# Fitting an antibody to an Hpt domain

The site on this Hpt domain protein from Eubacteriales poses a mixed chemical problem. Greasy side chains lie beside lysines and arginines, so a binder has to cover nonpolar surface while accommodating charges that are costly to take out of water.

Target sequence: MNVEECYTKIGGSYATAVRLFKTDERIIKYFKIMQKDTNLDVLCKALEQNDYETAFCAAHTLKGLALNMQFTALADEVSALTELLRPREANVNIMPLLSKTKQTYQTTLSYIDTCLESTERRSCCEYER

Starting antibody Fv: VH: QVQLQQSGPRLVRPSQTLSLTCAISGDFKSPFLILWSWIRQSPSRGLEWLGRTISFFKILNDYAVSVKSRITVNPDTSRNQFTLQLNSVTPEDTALYYCARREDFPKDEDSVKEYWGQGTLVTVSS VL: QSALTQPASVSGSPGQSITISCTGTSSDVERLSYVSWYQQHPDKAPKVLLYEVSQRMSGVSSRFSGSKSGNTASLTISGLQAEDQADYHCSSDLNFTEVVFGGGTKLTVL

Predicted structure:
Amino acid sequence: MNVEECYTKIGGSYATAVRLFKTDERIIKYFKIMQKDTNLDVLCKALEQNDYETAFCAAHTLKGLALNMQFTALADEVSALTELLRPREANVNIMPLLSKTKQTYQTTLSYIDTCLESTERRSCCEYER
Amino acid sequence: QVQLQQSGPRLVRPSQTLSLTCAISGDFKSPFLILWSWIRQSPSRGLEWLGRTISFFKILNDYAVSVKSRITVNPDTSRNQFTLQLNSVTPEDTALYYCARREDFPKDEDSVKEYWGQGTLVTVSS
Amino acid sequence: QSALTQPASVSGSPGQSITISCTGTSSDVERLSYVSWYQQHPDKAPKVLLYEVSQRMSGVSSRFSGSKSGNTASLTISGLQAEDQADYHCSSDLNFTEVVFGGGTKLTVL
Repeated sequence: MNVEECYTKIGGSYATAVRLFKTDERIIKYFKIMQKDTNLDVLCKALEQNDYETAFCAAHTLKGLALNMQFTALADEVSALTELLRPREANVNIMPLLSKTKQTYQTTLSYIDTCLESTERRSCCEYER
Repeated sequence: QVQLQQSGPRLVRPSQTLSLTCAISGDFKSPFLILWSWIRQSPSRGLEWLGRTISFFKILNDYAVSVKSRITVNPDTSRNQFTLQLNSVTPEDTALYYCARREDFPKDEDSVKEYWGQGTLVTVSS
Repeated sequence: QSALTQPASVSGSPGQSITISCTGTSSDVERLSYVSWYQQHPDKAPKVLLYEVSQRMSGVSSRFSGSKSGNTASLTISGLQAEDQADYHCSSDLNFTEVVFGGGTKLTVL
């Protein structure tokens, strides 16, 4: 799966991303860095603990990530979730939207993983000599 | 033009903590990605990367396996500085220490910039 | 011991081309990624010449070029000049978690 196919699968804008980042190689560099992201886990844990300040900050960070990377589908969902969390208080609509956002984020990372595997030079799992 | 200026002690006793500061000055265009690194150089080890701070969508740290248990890198964006702390030093930590900063500007023709500090020679001895 | 192997020294005459190799040497670094090349004159900080294998930094002469084949990256200096006499280092960013440097190569211009 190349970078353009990856953006199509995740519901993002490859055309905008390549205008912004210039090359697929630069996009792949940023994909590798975002694999270190833990904000979805932070968001979910914060909501289990009714920590709406932490939840808002994590959602706002995910929104920034999705917008910067041109993951349009994820950006729309996490923007709506960020607005539900902005008051920093319980709202019955938070958990349904979190569930949808969680699925979209996990799917996005799965496609990114597939894209990274197909673009990297790898020996087999063992370094045979 | 961005410049990195290092400060910190030149002599540290074994078992103490080595603390170095790197200050950034000059014209600040907003990069898409910042990598702030500490690297050291010695005759026996050559150049050795110690760790970095990644500024992208949040602050992340990466540390070399060899020093991971003893190192901390702390950015201070309000003071345009970042620091190295290396705990429990030994004479093997004697080296010339550099800070370096790499900036990505993916929209620009010259899309990567990198700056190095002047170096600080640190001796670990009794 | 360096995770990347470079020759200890190379030499050339003015006007010649030389190539410096950088090869992964451990099971953890067989794949080179995001290779950078640095020039270091005596008593100076390293200066990056190339990043991402072959991309030249602004202001770096087109005499400097980079390539990679398999687990070996190469720096080529064409039209060798006296001021090119320096130490040259390669680095690789392994899965964006750890940066490793080669042992360095002393280039002598004869």

All structures and binding outcomes here come from computation, and none is measured. HC and LC mark the antibody's heavy and light chains, and residues without a chain label belong to the target. Numbering runs sequentially along each chain. Each variant is built on and compared with the baseline, the best design so far.

## 1. What do HC D104T and LC F96L do?

Result: Predicted affinity falls sharply. In the baseline, HC D104 forms a salt bridge with K29 and a hydrogen bond with Y30, while LC F96 rests against K29, K32 and I33. The variant cannot be placed reliably, and either the lost charge or the lost ring could be responsible.

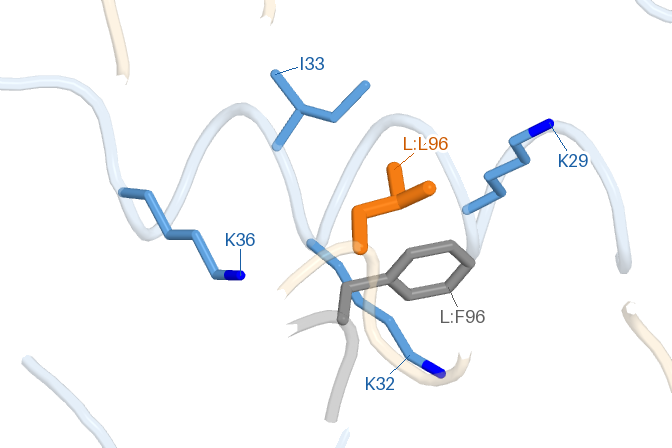
LC F96L beside K29, K32, I33 and K36, with the old side chain gray, the new one orange and target residues blue. Each close-up shows one of several predicted models, with close polar atoms joined by dashes; the text counts only contacts that most of the models share.

## 2. How do HC F32V, HC D104W and LC E52R fare?

Result: The set is computed to be strongly unfavorable, with no dependable pose. It removes the HC F32 ring from F21, Y30 and N68, along with the acids facing K29. LC E52 also pairs with R26, so arginine there plausibly turns attraction into repulsion.

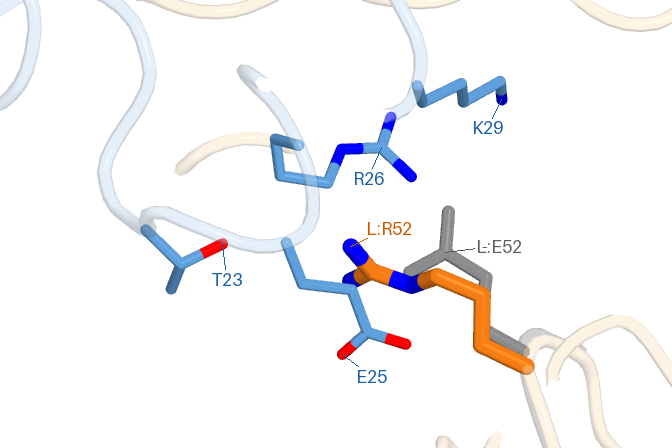
LC E52R, overlaid on the baseline pose, near E25, R26 and K29.

## 3. What about HC F57Y with HC P106I?

Result: This variant is predicted to bind more weakly. HC F57 lies against M34, D37, T61 and L65, and HC P106 against F21. An added hydroxyl or a branched side chain may fit poorly, but the new geometry is uncertain.

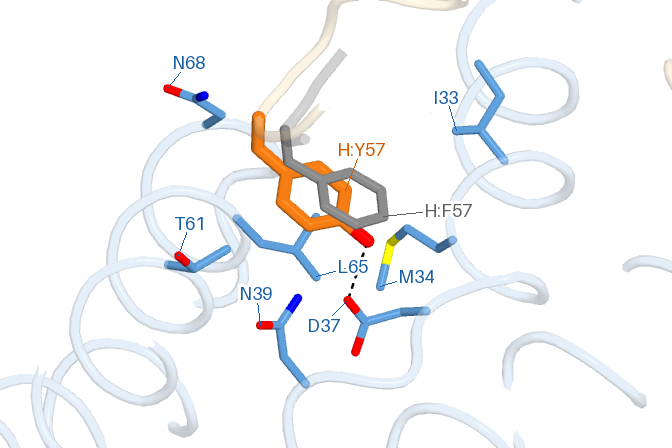
HC F57Y among M34, D37, T61 and L65.

## 4. What follows from HC R52Y, HC L60F and HC K107E?

Result: Predicted affinity falls. Replacing HC R52 removes a positive charge near K36, which sounds helpful. However, HC L60 touches that same lysine and HC K107 touches L20, and without a trustworthy pose the effects cannot be separated.

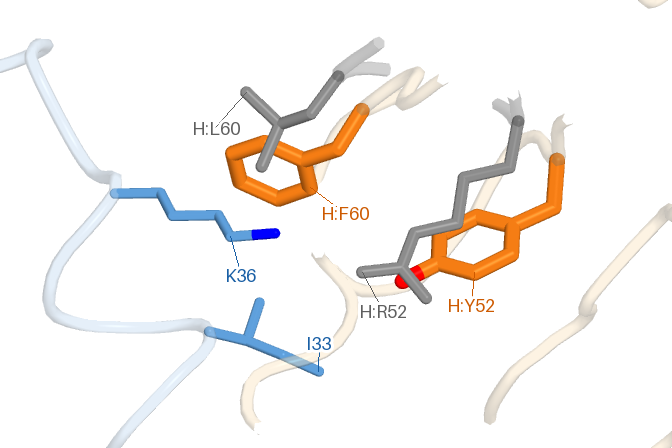
HC L60F and HC R52Y near I33 and K36.

## 5. What does HC F32P do alone?

Result: Binding is predicted to be much weaker, and no clear pose emerges. Proline cannot match the ring's reach across F21, Y30 and N68, and its constrained backbone may also reshape CDR-H1.

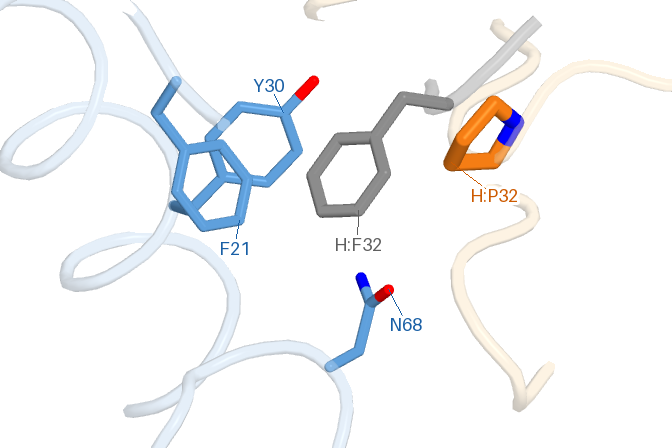
HC F32P facing F21, Y30 and N68.

## 6. How does HC E109Y compare?

Result: The mutation is computed to be unfavorable. HC E109, in CDR-H3, has no persistent target contact and the variant's placement is uncertain, so contacts do not explain the loss.

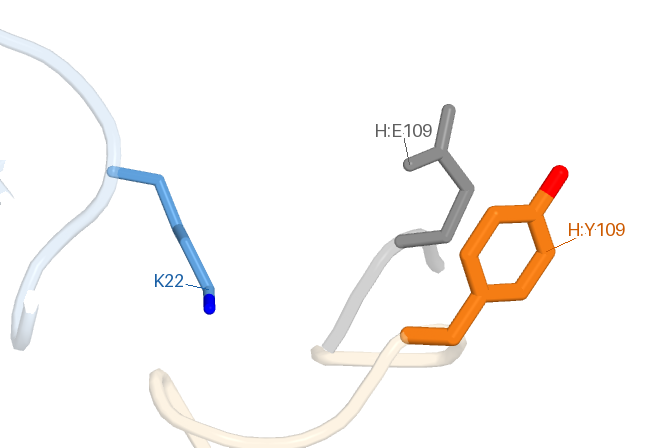
HC E109Y near K22.

## 7. What happens with LC N95Q and LC F96D?

Result: Predicted affinity drops. LC N95 only grazes E120, whereas LC F96 covers I33 and neighboring lysines. The pose is unresolved, but aspartate probably cannot replace that packing, even with positive charges nearby.

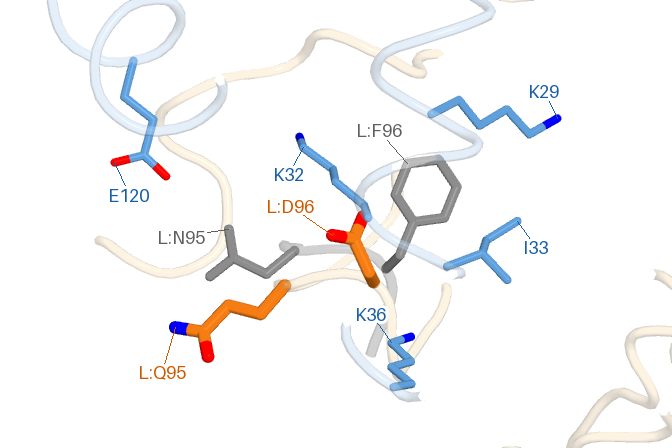
LC F96D and LC N95Q with K29, K32, I33, K36 and E120.

## 8. How do HC D104E, HC P106L and HC S111D fare?

Result: The variant is predicted to bind more tightly and becomes the baseline. HC E104 keeps the links to K29 and Y30, and HC L106 stays against F21. Where HC S111 only brushes R26, aspartate forms salt bridges with K22 and R26. Meanwhile, HC F57 trades M34 and D37 for G64. Better charge pairing or fuller packing could account for the gain, since no mutation is isolated.

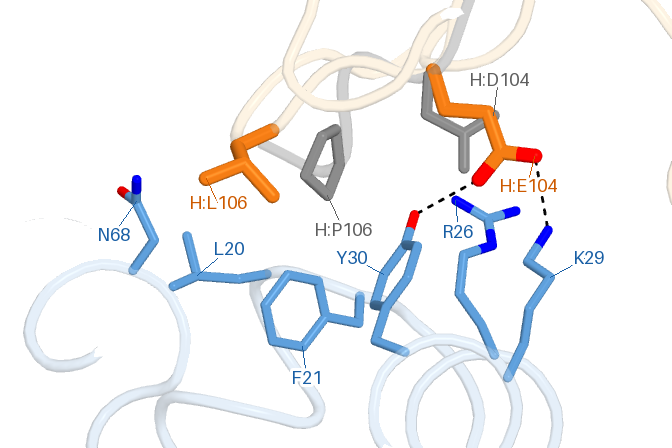
HC P106L and HC D104E near F21, K29 and Y30, with the earlier binder overlaid on the variant's pose.

## 9. What do HC L106N, HC D108N and LC Y34R do?

Result: Predicted affinity falls steeply, leaving no reliable pose. HC D108 has no steady partner, but HC L106 meets F21 and LC Y34 lies along E25 and K29. An amide against F21 and an arginine beside K29 are both plausible mismatches.

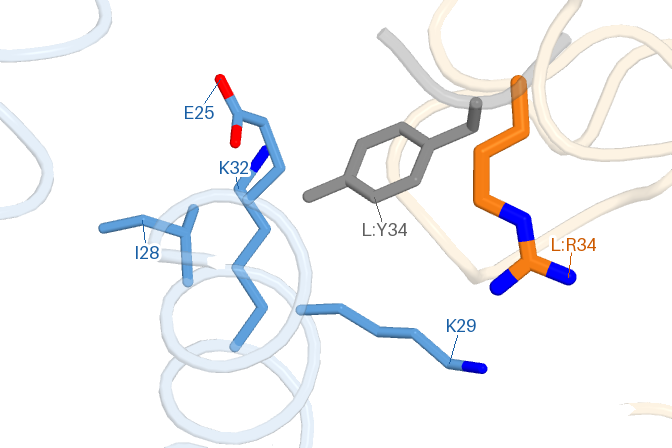
LC Y34R beside E25, I28, K29 and K32.

## 10. What about HC D111Y with LC D28E?

Result: Predicted affinity is about the same, so the baseline stays. HC Y111 leans against R26 and gives up the salt bridges, while LC position 28 stays out of contact. Packing may compensate, or those bridges may contribute little.

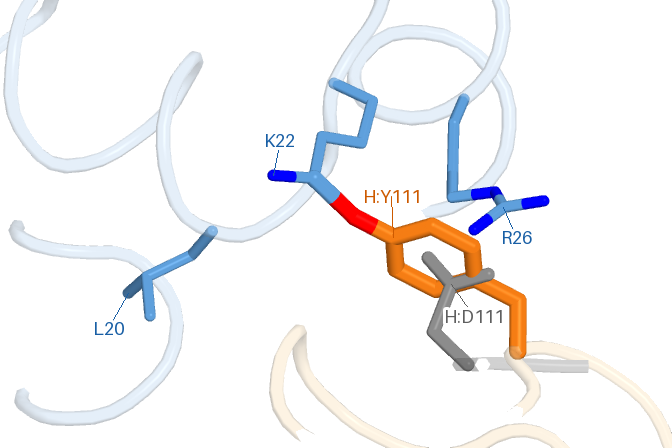
HC D111Y near L20, K22 and R26.

## 11. How do HC F57V, HC D108Y and HC D111F compare?

Result: Together they are computed to be unfavorable. HC F57 spans G64, L65 and N68, whereas valine reaches T61 and L65. HC Y108 finds no steady partner, and HC F111 swaps salt bridges for packing against R26. Because tyrosine is tolerated at HC 111, the lost HC F57 ring is a reasonable suspect.

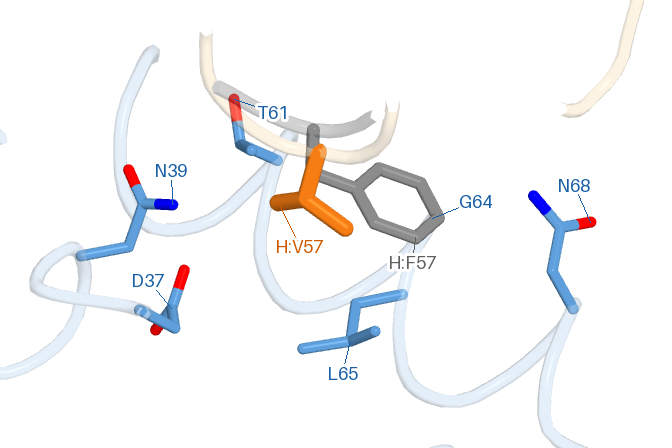
HC F57V among T61, G64, L65 and N68.

## 12. What follows from LC D28T and LC E30T?

Result: The pair is computed to be roughly neutral and is not kept. Neither CDR-L1 acid steadily engages the target in this baseline, and LC T30 only skims E120.

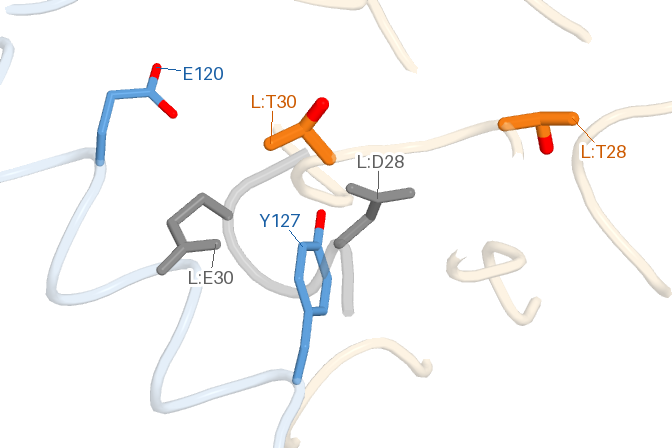
LC E30T and LC D28T with E120 and Y127, the earlier binder overlaid on the variant's pose.

## 13. What happens with HC F32R, HC E109I and LC Y34N?

Result: The variant is predicted to bind far more weakly, with no settled pose. HC E109 merely grazes K22, but the other mutations remove rings from F21 and Y30 and from E25 and K29. Arginine at HC 32 may also be costly to bury.

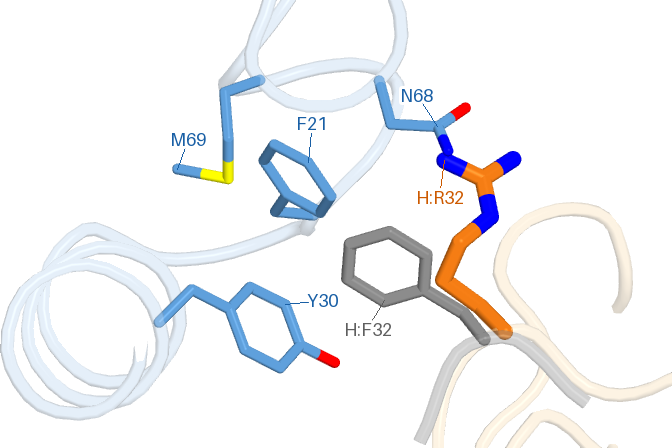
HC F32R facing F21, Y30, N68 and M69.

## 14. What does LC E30G do alone?

Result: Predicted affinity is essentially unchanged, and the baseline stands. Neither residue makes lasting target contact. Packing of HC D111 against K22 and LC Y34 against E25 lapses, apparently at little cost.

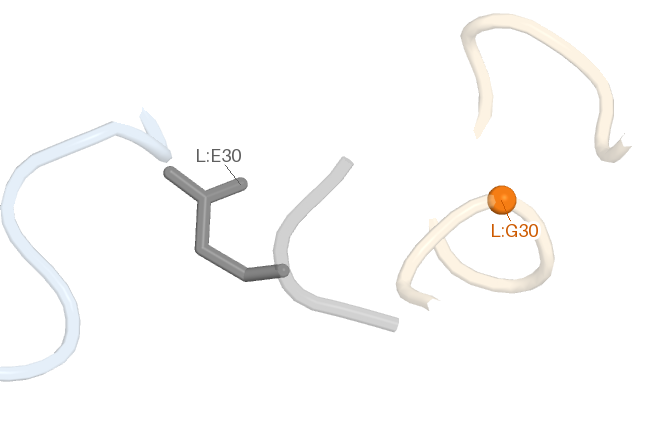
LC E30G, with the earlier binder overlaid on the variant's pose and no target residue close enough to draw.

## 15. How do HC L106W, LC Y51Q and LC E52Q fare?

Result: They are computed to be highly unfavorable. LC Y51 hardly reaches R26, but LC E52Q removes the charge that pairs with R26 and K29. Tryptophan at HC 106 may also crowd F21, though the pose is too uncertain to tell.

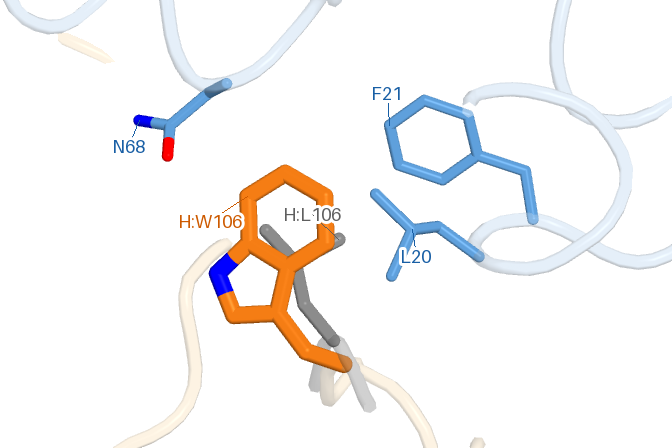
HC L106W near L20, F21 and N68.

## 16. How does HC K58Q compare?

Result: Predicted affinity rises sharply, making this the baseline. The CDR-H2 lysine hydrogen-bonds to T38. Glutamine keeps that link, adds hydrogen bonds to the backbone of K36 and T38, and nestles against D37. Its amide can both donate and accept hydrogen bonds, which likely suits this stretch, and shedding a positive charge near K36 may help.

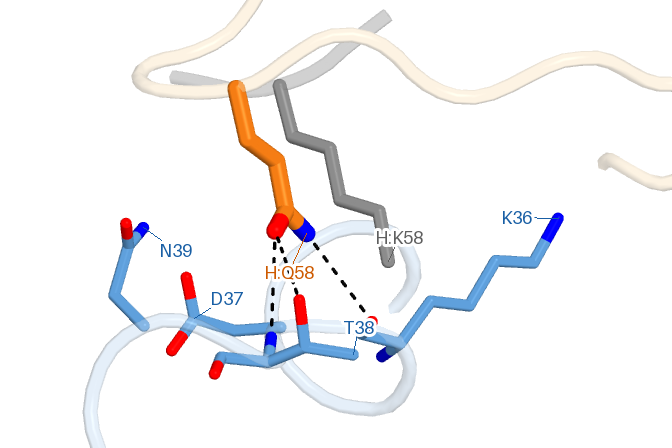
HC K58Q beside K36, D37, T38 and N39.

## 17. What do HC K107G and LC N95I do?

Result: The pair is computed to be favorable, and both are kept. HC G107 replaces packing against L20 with a hydrogen bond between backbones, perhaps helped by glycine's flexibility. LC N95 only brushes K32 and E120, whereas isoleucine settles against K29, K32 and I33. Either mutation could drive the gain.

Elsewhere, HC F32 reaches M69 and LC E30 pairs with K32. In exchange, HC D62 loses its salt bridge to K36, LC Y34 leaves K29, and positively charged HC R102 comes close to K29.

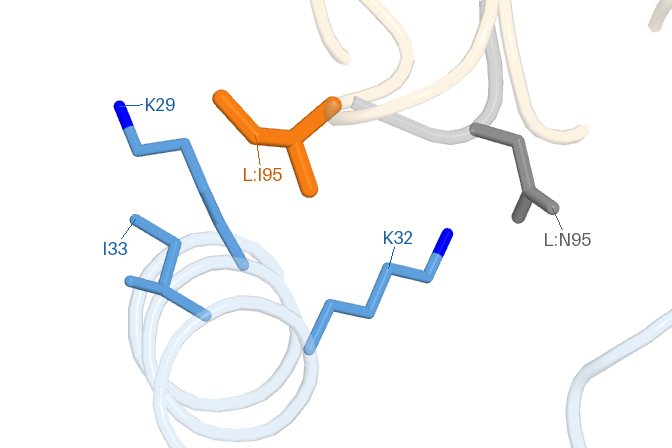
LC N95I against K29, K32 and I33, with the earlier binder overlaid on the variant's pose.

## What this target wants

Variant 17 is the best overall, predicted to bind far more tightly than the start. It carries HC K58Q, HC D104E, HC P106L, HC K107G, HC S111D and LC N95I.

Final sequence: VH: QVQLQQSGPRLVRPSQTLSLTCAISGDFKSPFLILWSWIRQSPSRGLEWLGRTISFFQILNDYAVSVKSRITVNPDTSRNQFTLQLNSVTPEDTALYYCARREEFLGDEDDVKEYWGQGTLVTVSS VL: QSALTQPASVSGSPGQSITISCTGTSSDVERLSYVSWYQQHPDKAPKVLLYEVSQRMSGVSSRFSGSKSGNTASLTISGLQAEDQADYHCSSDLIFTEVVFGGGTKLTVL

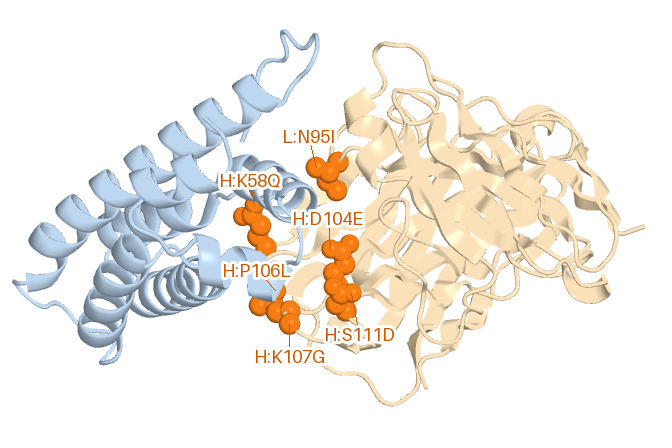
The final complex, with the target pale blue, the binder pale orange and side chains that differ from the start as orange spheres.

The predictions favor a nonpolar core. HC F32 and HC L106 cover F21, HC L33 and HC F56 cover Y30 and I33, and HC F57 lies over L65. LC I95 and LC F96 meet I33 and the adjacent lysines, whose long carbon chains offer packing surface of their own.

Around that core, they favor acids at HC 104 and LC 52, facing the basic patch of K29 and R26. Glutamine at HC 58, bonding to the target backbone, is the clearest single gain, and glycine at HC 107 accompanies another backbone link. HC 111 accepts either aspartate or tyrosine, and LC 28 and LC 30 tolerate the substitutions tried.

The predictions argue against proline at HC 32 and tyrosine at HC 109. With less certainty, because those mutations come in groups, they also disfavor removing the rings at HC 57, LC 34 or LC 96, or taking the negative charge from HC 104 or LC 52.